# Substitutions in a minibinder against 3389_t:CDS:1

The target is 3389_t:CDS:1 from Glomeraceae, or possibly one domain of it.

Target sequence: MAFLIESSTNEFSLNMGKPQGIYIVENHFFSTSLVPSKMRQKLYYLQSNLNACVFNENVMTILEGEVERMFASLDELERVMHKLDGQMAEVDEINCGDEMIDDELKTIYQNVVRLIKEMEENMDLLEKLIHNCAE

Starting binder sequence: EEEEEEELEKETKEFKKEMKEIEEEEEEEEEEEEEEEEDEDDEEKKLKRLIKRLSRRPKRNELILSIALRFLSVIQKRIKRKLQ

Backbone model:
Amino acid sequence: MAFLIESSTNEFSLNMGKPQGIYIVENHFFSTSLVPSKMRQKLYYLQSNLNACVFNENVMTILEGEVERMFASLDELERVMHKLDGQMAEVDEINCGDEMIDDELKTIYQNVVRLIKEMEENMDLLEKLIHNCAE
Amino acid sequence: EEEEEEELEKETKEFKKEMKEIEEEEEEEEEEEEEEEEDEDDEEKKLKRLIKRLSRRPKRNELILSIALRFLSVIQKRIKRKLQ
């Protein structure tokens, strides 16, 4: 699982070309990417496996809380990605080749991509905890 | 109008600074995690470290997303002022 997620994240991150406007036009950055859908499917799977584990009550409460926060973070990510996509399209439409504006849009995109990578790493960590429990 | 433009530039600098601080914190956490993994001999320590990793990010994620929306809003305002 970790290798598949890492591969998906790397493909999303590594193929950022640099033609003028490519970050916004080619993919609208954050339009209906499969990334949030795949992350939600994995999180549901991890939650189900966690519920089958036997941890002491305090650890189970903590881990269930983290899973709930992960779902909330994913919901927020989807909401923000949708808003960013719309606003970035508006900005790109009226931007007349200002390089500072383009760099700032790239920075916003890169920051969200980094957040997505971090969320995937946290899900991998949860998976490891669950595997240790099954032993 | 000139006052508004200066305020937008100030906000832009603040967002860039906020993101730089977040990046530095992330780098420190990565270095800390590498050191902890080298000394893992105890199952209890492994569990505590894993729980710490799981718990550390929710507020930061919310902050990053908030900064992205606010920064883009400021960028949009700056462009609209140039077009006036």
């Amino acid at each position: 699982m970790a290798f598949l997620i890492e591969s998906s994240t790397n493909e999303f991150s590594l193929n950022m070309g640099k033609p003028q406007g490519i970050y916004i036009v080619e993919n609208h950055f954050f339009s209906t990417s499969l990334v949030p859908s795949k992350m939600r499917q994995k999180l549901y799977y991890l939650q189900s496996n966690l519920n089958a584990c036997v941890f002491n009550e305090n650890v189970m409460t903590i881990l269930e809380g983290e899973v709930e926060r992960m779902f909330a973070s994913l919901d927020e990510l989807e909401r923000v990605m949708h808003k960013l996509d719309g606003q970035m399209a508006e900005v790109d439409e009226i931007n007349c080749g200002d390089e500072m504006i383009d760099d700032e849009l790239k920075t916003i995109y890169q920051n969200v991509v980094r957040l997505i990578k971090e969320m995937e790493e946290n899900m991998d960590l949860l998976e490891k905890l669950i595997h240790n429990c099954a032993e | 109008e000139e006052e508004e433009e200066e305020e937008l530039e100030k906000e832009t600098k603040e967002f860039k600074k906020e993101m730089k601080e977040i990046e530095e914190e992330e780098e420190e956490e990565e270095e800390e995690e590498e050191e902890e993994e080298e000394d893992e001999d105890d199952e209890e320590k492994k569990l505590k470290r894993l729980i710490k990793r799981l718990s550390r990010r929710p507020k930061r994620n919310e902050l990053i997303l908030s900064i992205a929306l606010r920064f883009l809003s400021v960028i949009q305002k700056r462009i609209k002022r140039k077009l006036q």

All structures and binding effects described here are predicted by a model, and none is an experimental finding.

## A68I

What happens when A68, on the binder's second helix, becomes isoleucine?

Predicted binding is stronger, and this mutant becomes the baseline. The alanine touches target L84, whereas the isoleucine rests against target V80, probably filling this hydrophobic patch more fully. Contacts also shift elsewhere: target E104 trades a salt bridge with binder K16 for a hydrogen bond with binder T12.

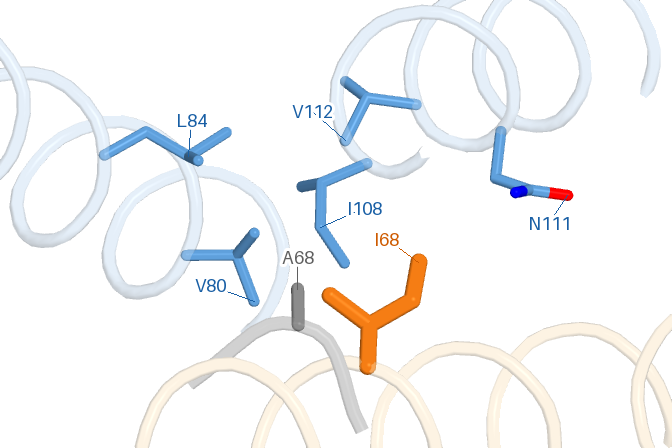
A68I near target V80, L84, I108 and V112, with the old side chain gray, the new one orange and target residues blue. Each close-up shows one of several predicted models, with close polar atoms joined by dashes; the text goes by what most predictions agree on, which may be fewer bonds.

## S73D

How does the binder fare with aspartate in place of S73, further along that helix?

The substitution is computed to be favorable and is kept. The serine has no steady partner, while the aspartate forms a salt bridge with target K83. Pairing these opposite charges plausibly explains the gain on this baseline.

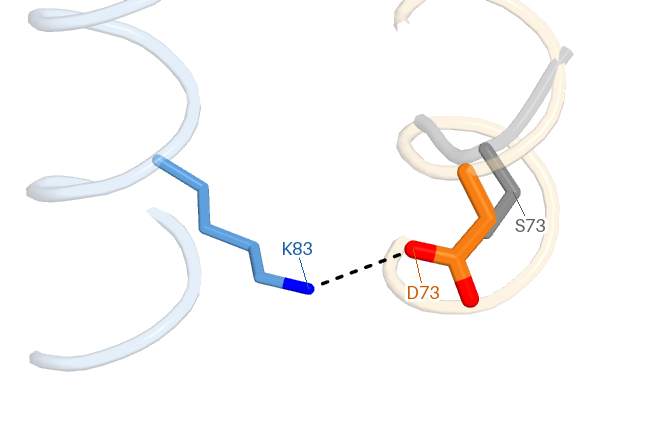
S73D beside target K83.

## I79L

Does it matter if I79, near the binder's C terminus, becomes its isomer leucine?

Predicted affinity is lower, so I79 stays. Both side chains touch target Q87, V91 and I101, but leucine loses target E90, and binder I75 and R78 lose contacts too. The different branching may disturb local packing in this setting.

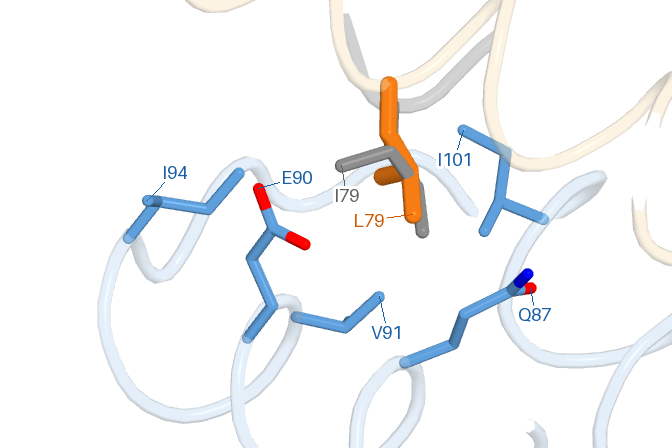
I79L among target Q87, E90, V91 and I101.

## F71V

What follows from shrinking F71, on the binder's second helix, to valine?

Predicted binding is about the same, and the baseline stands. Valine keeps the contact with target I108 but gives up target E104. New contacts from the binder's first helix to target M100 and E104 may offset the missing ring.

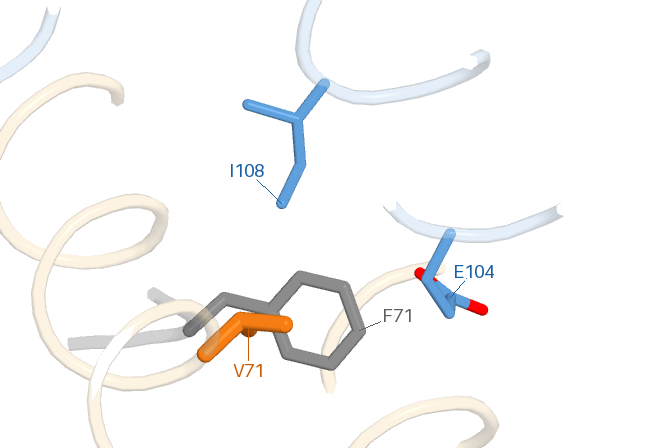
F71V with target E104 and I108.

## K46G and L72P

What do glycine at 46 and proline at 72 do to the binder's second helix?

Predicted binding is far weaker, and both are discarded. The mutant cannot be placed reliably on the target, so its contacts are unknown. In the baseline, binder K46 has no steady partner, while L72 lies against target V80, K83 and I108 and makes a backbone hydrogen bond to target Q87. Proline lacks the amide hydrogen a helix needs, and glycine adds flexibility. Helix disruption is a likely cause, though neither substitution is tested alone.

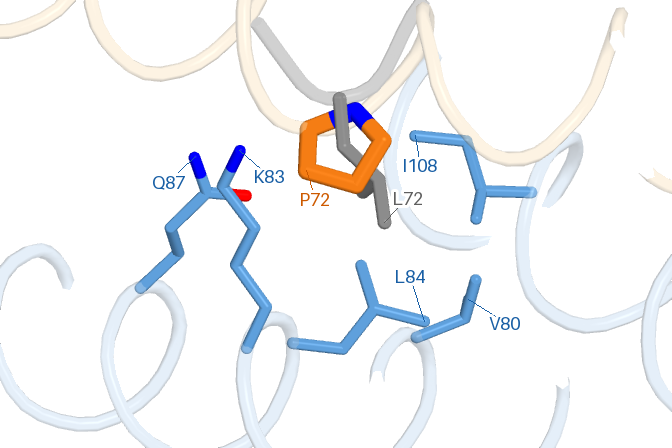
L72P with target V80, K83, L84, Q87 and I108.

## P58R

How does arginine compare with proline at position 58 of the binder's second helix?

Predicted affinity is higher, and R58 joins the baseline. The proline touches target R69, M70 and N122. Arginine stays against R69 despite their like charges and forms a salt bridge with target E66. The gain may come from this pairing, from removing a proline from the helix, or from both.

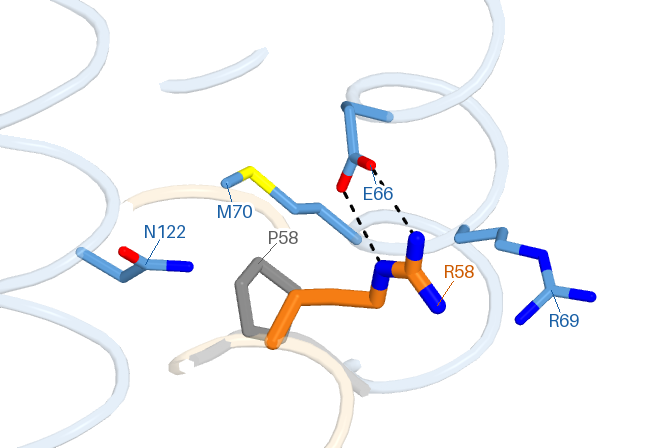
P58R near target E66, R69, M70 and N122.

## L50K

What is the effect of lysine in place of L50, earlier in the same binder helix?

There is little change in predicted affinity, and L50 remains. Either residue touches target L129, suggesting that the hydrocarbon part of lysine can stand in for leucine here.

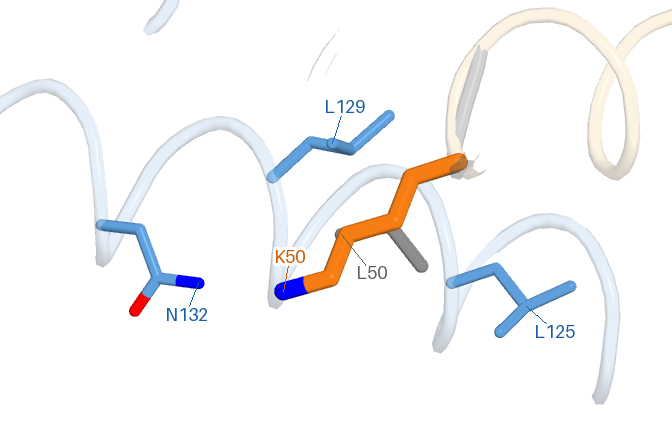
L50K near target L125, L129 and N132.

## I64K and R78M

What if the binder's second helix gains a charge at 64 and loses one at 78?

The pair is computed to be favorable, and both are carried forward. Binder K64 keeps the isoleucine's contact with target L115 and adds a salt bridge to target E118. Binder R78 touches target M100, I101 and E104, forming a salt bridge with the last, whereas methionine only grazes I101. Meanwhile binder E5 and L8 reach target M100, and binder F15 reaches target N111. Neither substitution can be credited separately.

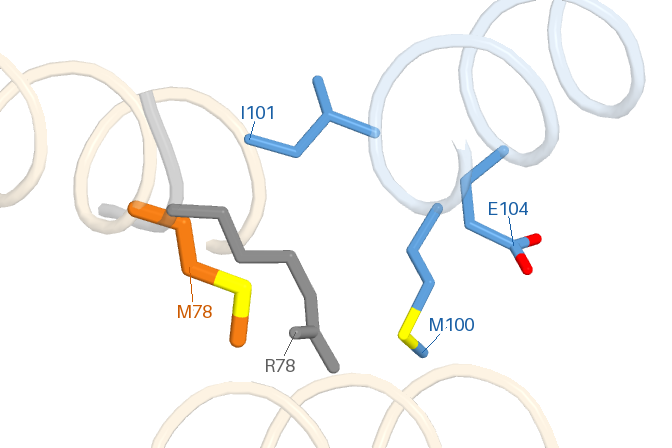
R78M with target M100, I101 and E104.

## K82R

Does arginine differ from lysine at binder position 82, near the C terminus?

The mutant is computed to be roughly neutral, so K82 stays. Arginine loses the contact with target I101 but preserves the salt bridge to D98, in a target loop.

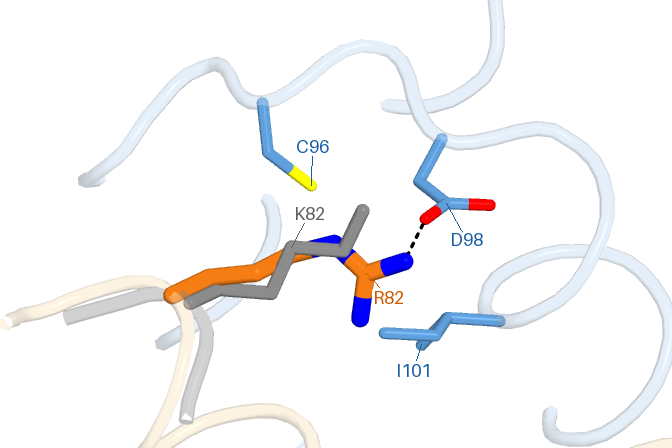
K82R beside target C96, D98 and I101.

## L54E and L83E

What results when L54 and L83, on the binder's second helix, both become glutamate?

Predicted binding hardly moves, and neither is kept. Like the leucine, binder E54 touches target E66, M70, L125 and L126 and keeps a backbone hydrogen bond to target N122. Binder E83 still touches target I94. The new charges sit near target E66 and E90 respectively, but the retained packing may make that repulsion tolerable.

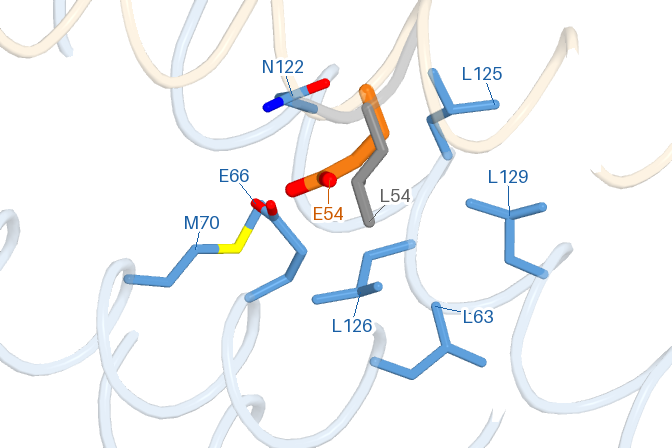
L54E among target E66, M70, N122, L125 and L126.

## L63K

How does the binder respond to lysine in place of L63 on its second helix?

Predicted affinity is essentially unchanged, and the baseline stands. Neither side chain makes a lasting contact with the target, which probably explains the indifference.

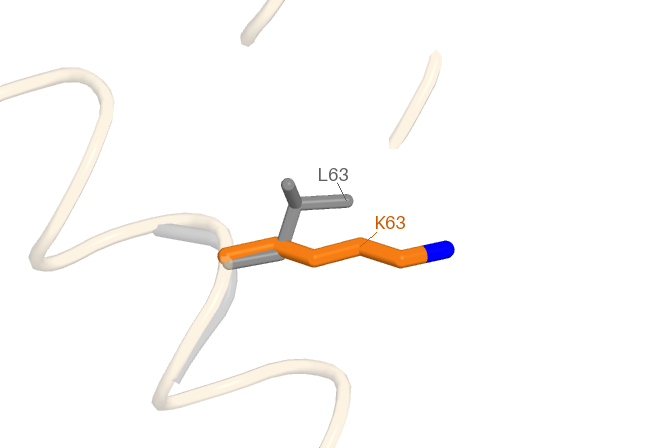
L63K, with no target residue close enough to draw.

## I79M

What does unbranched methionine do at binder position 79?

Predicted binding stays level, and isoleucine is retained. Methionine reaches the same target residues, Q87, E90, V91 and I101, so its flexible chain appears able to cover the same surface.

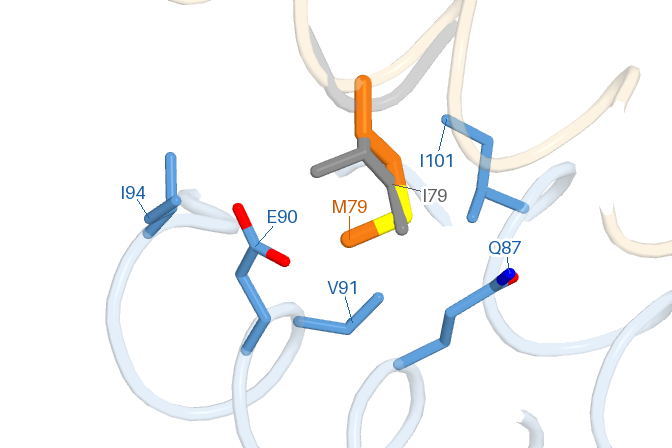
I79M among target Q87, E90, V91 and I101.

## L47Q and L69K

What happens when binder L47 becomes glutamine and L69 becomes lysine, both on the second helix?

Together they are computed to be about neutral and are not adopted. Position 47 still touches target F55. Binder K69 keeps the contact with target V80 and adds a salt bridge to target E76, so a new charge pair need not improve a mutant overall.

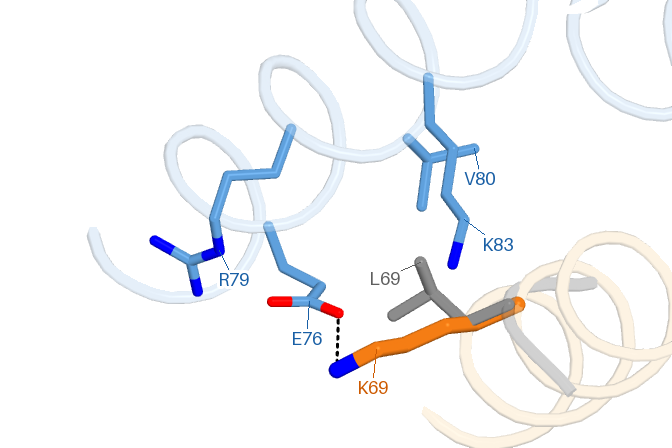
L69K near target E76, R79, V80 and K83.

## D73Q and Q76A

What comes of changing binder D73 to glutamine and Q76, a helical turn away, to alanine?

Predicted affinity is similar, and the baseline is kept. The salt bridge from 73 to target K83 disappears, as do the hydrogen bonds from 76 to target Q87 and E90, with alanine only brushing Q87. Binder L69 now touches target K83 and may compensate, but the contacts do not clearly explain why the once helpful aspartate is dispensable here.

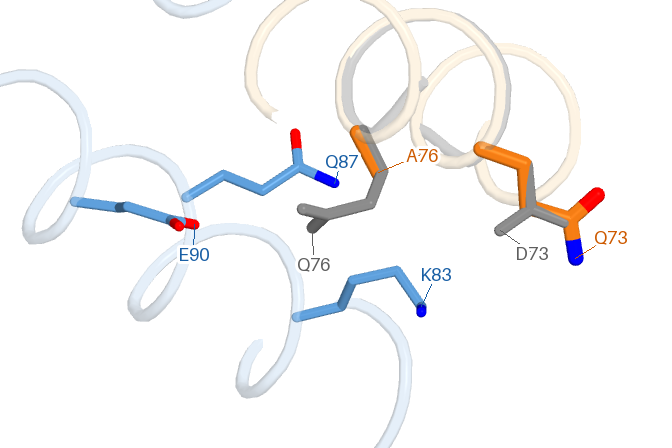
Q76A and D73Q with target K83, Q87 and E90.

## L54H

How does histidine compare with leucine at binder position 54?

The two are about equal in predicted binding, so L54 stays. Histidine preserves the leucine's contacts, reaches target L129 and adds hydrogen bonds to target E66 and N122. Binder S55 loses its own hydrogen bond to target E66, which may cancel any benefit.

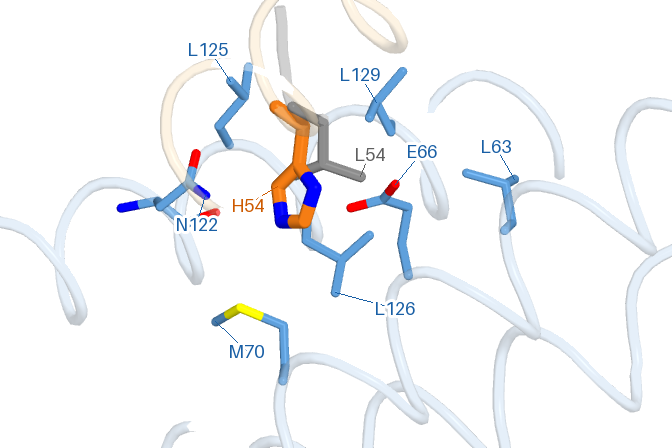
L54H among target E66, M70, N122, L125 and L129.

## L8F and K82Q

What if L8 on the binder's first helix becomes phenylalanine while K82 on its second becomes glutamine?

No clear change in predicted affinity results, and neither is kept. Phenylalanine touches target M100 and E104, as leucine does. Glutamine loses target I101 and replaces the salt bridge to target D98 with a hydrogen bond, which may be an adequate substitute.

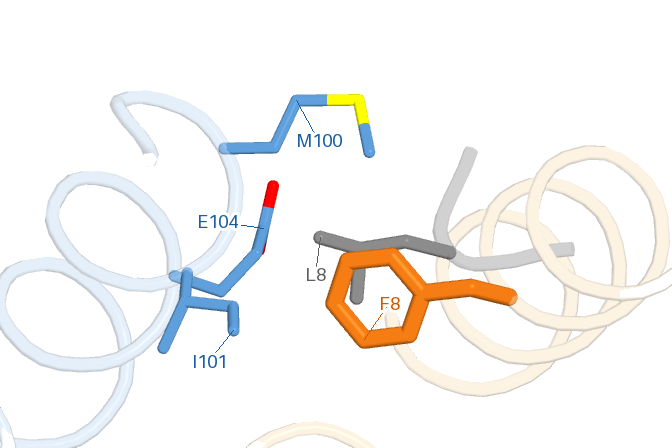
L8F near target M100, I101 and E104.

## I79L on the current baseline

How does leucine at binder position 79 fare with R58, K64 and M78 in place?

This time predicted binding is about unchanged, and I79 remains. Leucine now matches the isoleucine's contacts with target Q87, E90, V91 and I101. Keeping E90 may account for the difference, suggesting that the earlier penalty depends on the surrounding design.

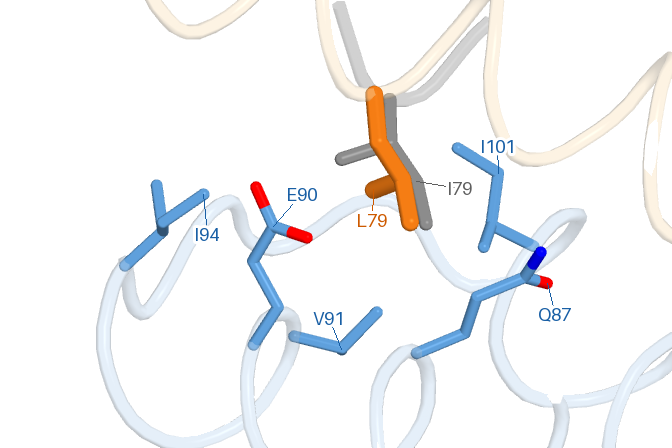
I79L with target Q87, E90, V91, I94 and I101.

## E5D and L54I

What follows from shortening binder E5, on the first helix, to aspartate and changing L54 to isoleucine?

The mutant is computed to be near neutral and is not carried forward. Position 5 still touches target M100. Isoleucine loses target E66 and M70 but holds target L125, L126 and the backbone hydrogen bond to N122. Every residue tried at 54 shares these retained contacts, which may explain its tolerance.

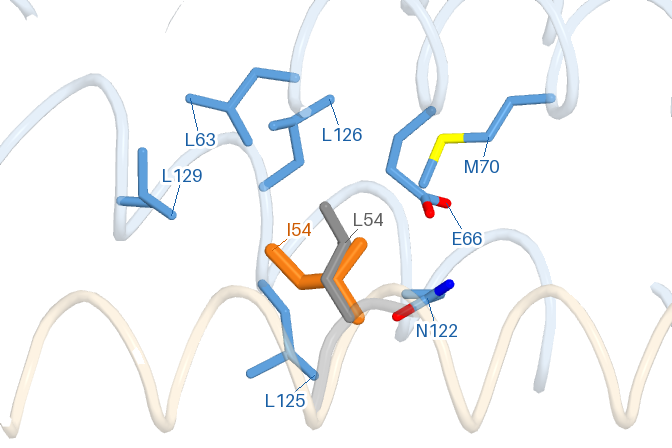
L54I among target E66, M70, N122, L125 and L126.

## F15K and L69R

What is the effect of lysine at 15 on the binder's first helix together with arginine at 69 on its second?

The pair is computed to be unfavorable, so the baseline stands. Position 15 loses target N111, and position 69 exchanges packing against target V80 for a salt bridge to target E76. Binder E5, L8 and T12 also lose packing around target M100 and E104. These losses may outweigh the new contacts, but neither substitution can be blamed alone.

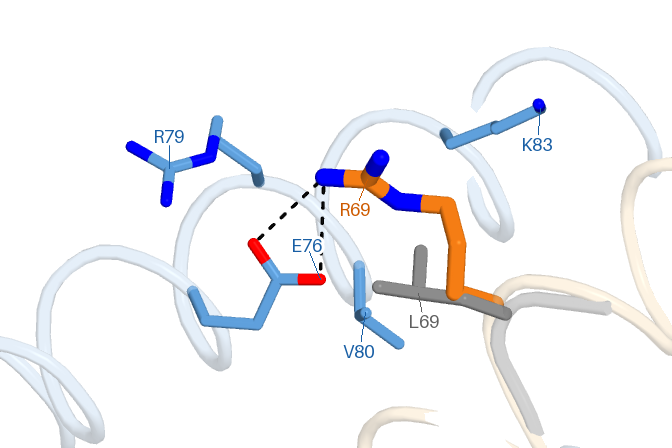
L69R near target E76, R79, V80 and K83.

## The design with P58R, I64K, A68I, S73D and R78M

The best design overall carries these five substitutions. Its predicted binding is far stronger than that of the starting binder, and its interface is modelled with confidence.

Final binder sequence: EEEEEEELEKETKEFKKEMKEIEEEEEEEEEEEEEEEEDEDDEEKKLKRLIKRLSRRRKRNELKLSIILRFLDVIQKMIKRKLQ

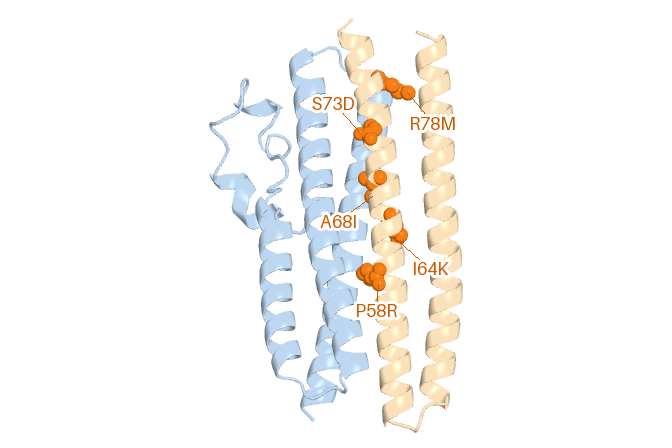
The final complex, with the target pale blue, the binder pale orange and side chains that differ from the start as orange spheres.

## What this target wants from a binder

The predictions favor an unbroken second helix with a hydrophobic face. Binder L65, I68, L69 and L72 cover target L77, V80, L84, I108, V112 and L115, with isoleucine preferred to alanine at 68. Binder I79 extends this face to target V91 and I101, where methionine does about as well. Toward the other end, binder position 54 meets target L125 and L126 and accepts varied side chains. The first helix adds contacts with target M100, E104 and N111.

Around that face, the favored design places complementary charges: binder R58 against target E66, binder K64 against target E118 (tested only with R78M), and binder D73 against target K83, although that pair can be lost alongside Q76A at little predicted cost. Binder position 82 reaches target D98 with either a positive or a hydrogen-bonding side chain.

The predictions argue most strongly against combining the helix breakers G46 and P72 in the binder. They also disfavor F15K with L69R, while I79L is at best neutral. Extra salt bridges or hydrogen bonds do not reliably raise predicted affinity, so each is best weighed against the packing it displaces.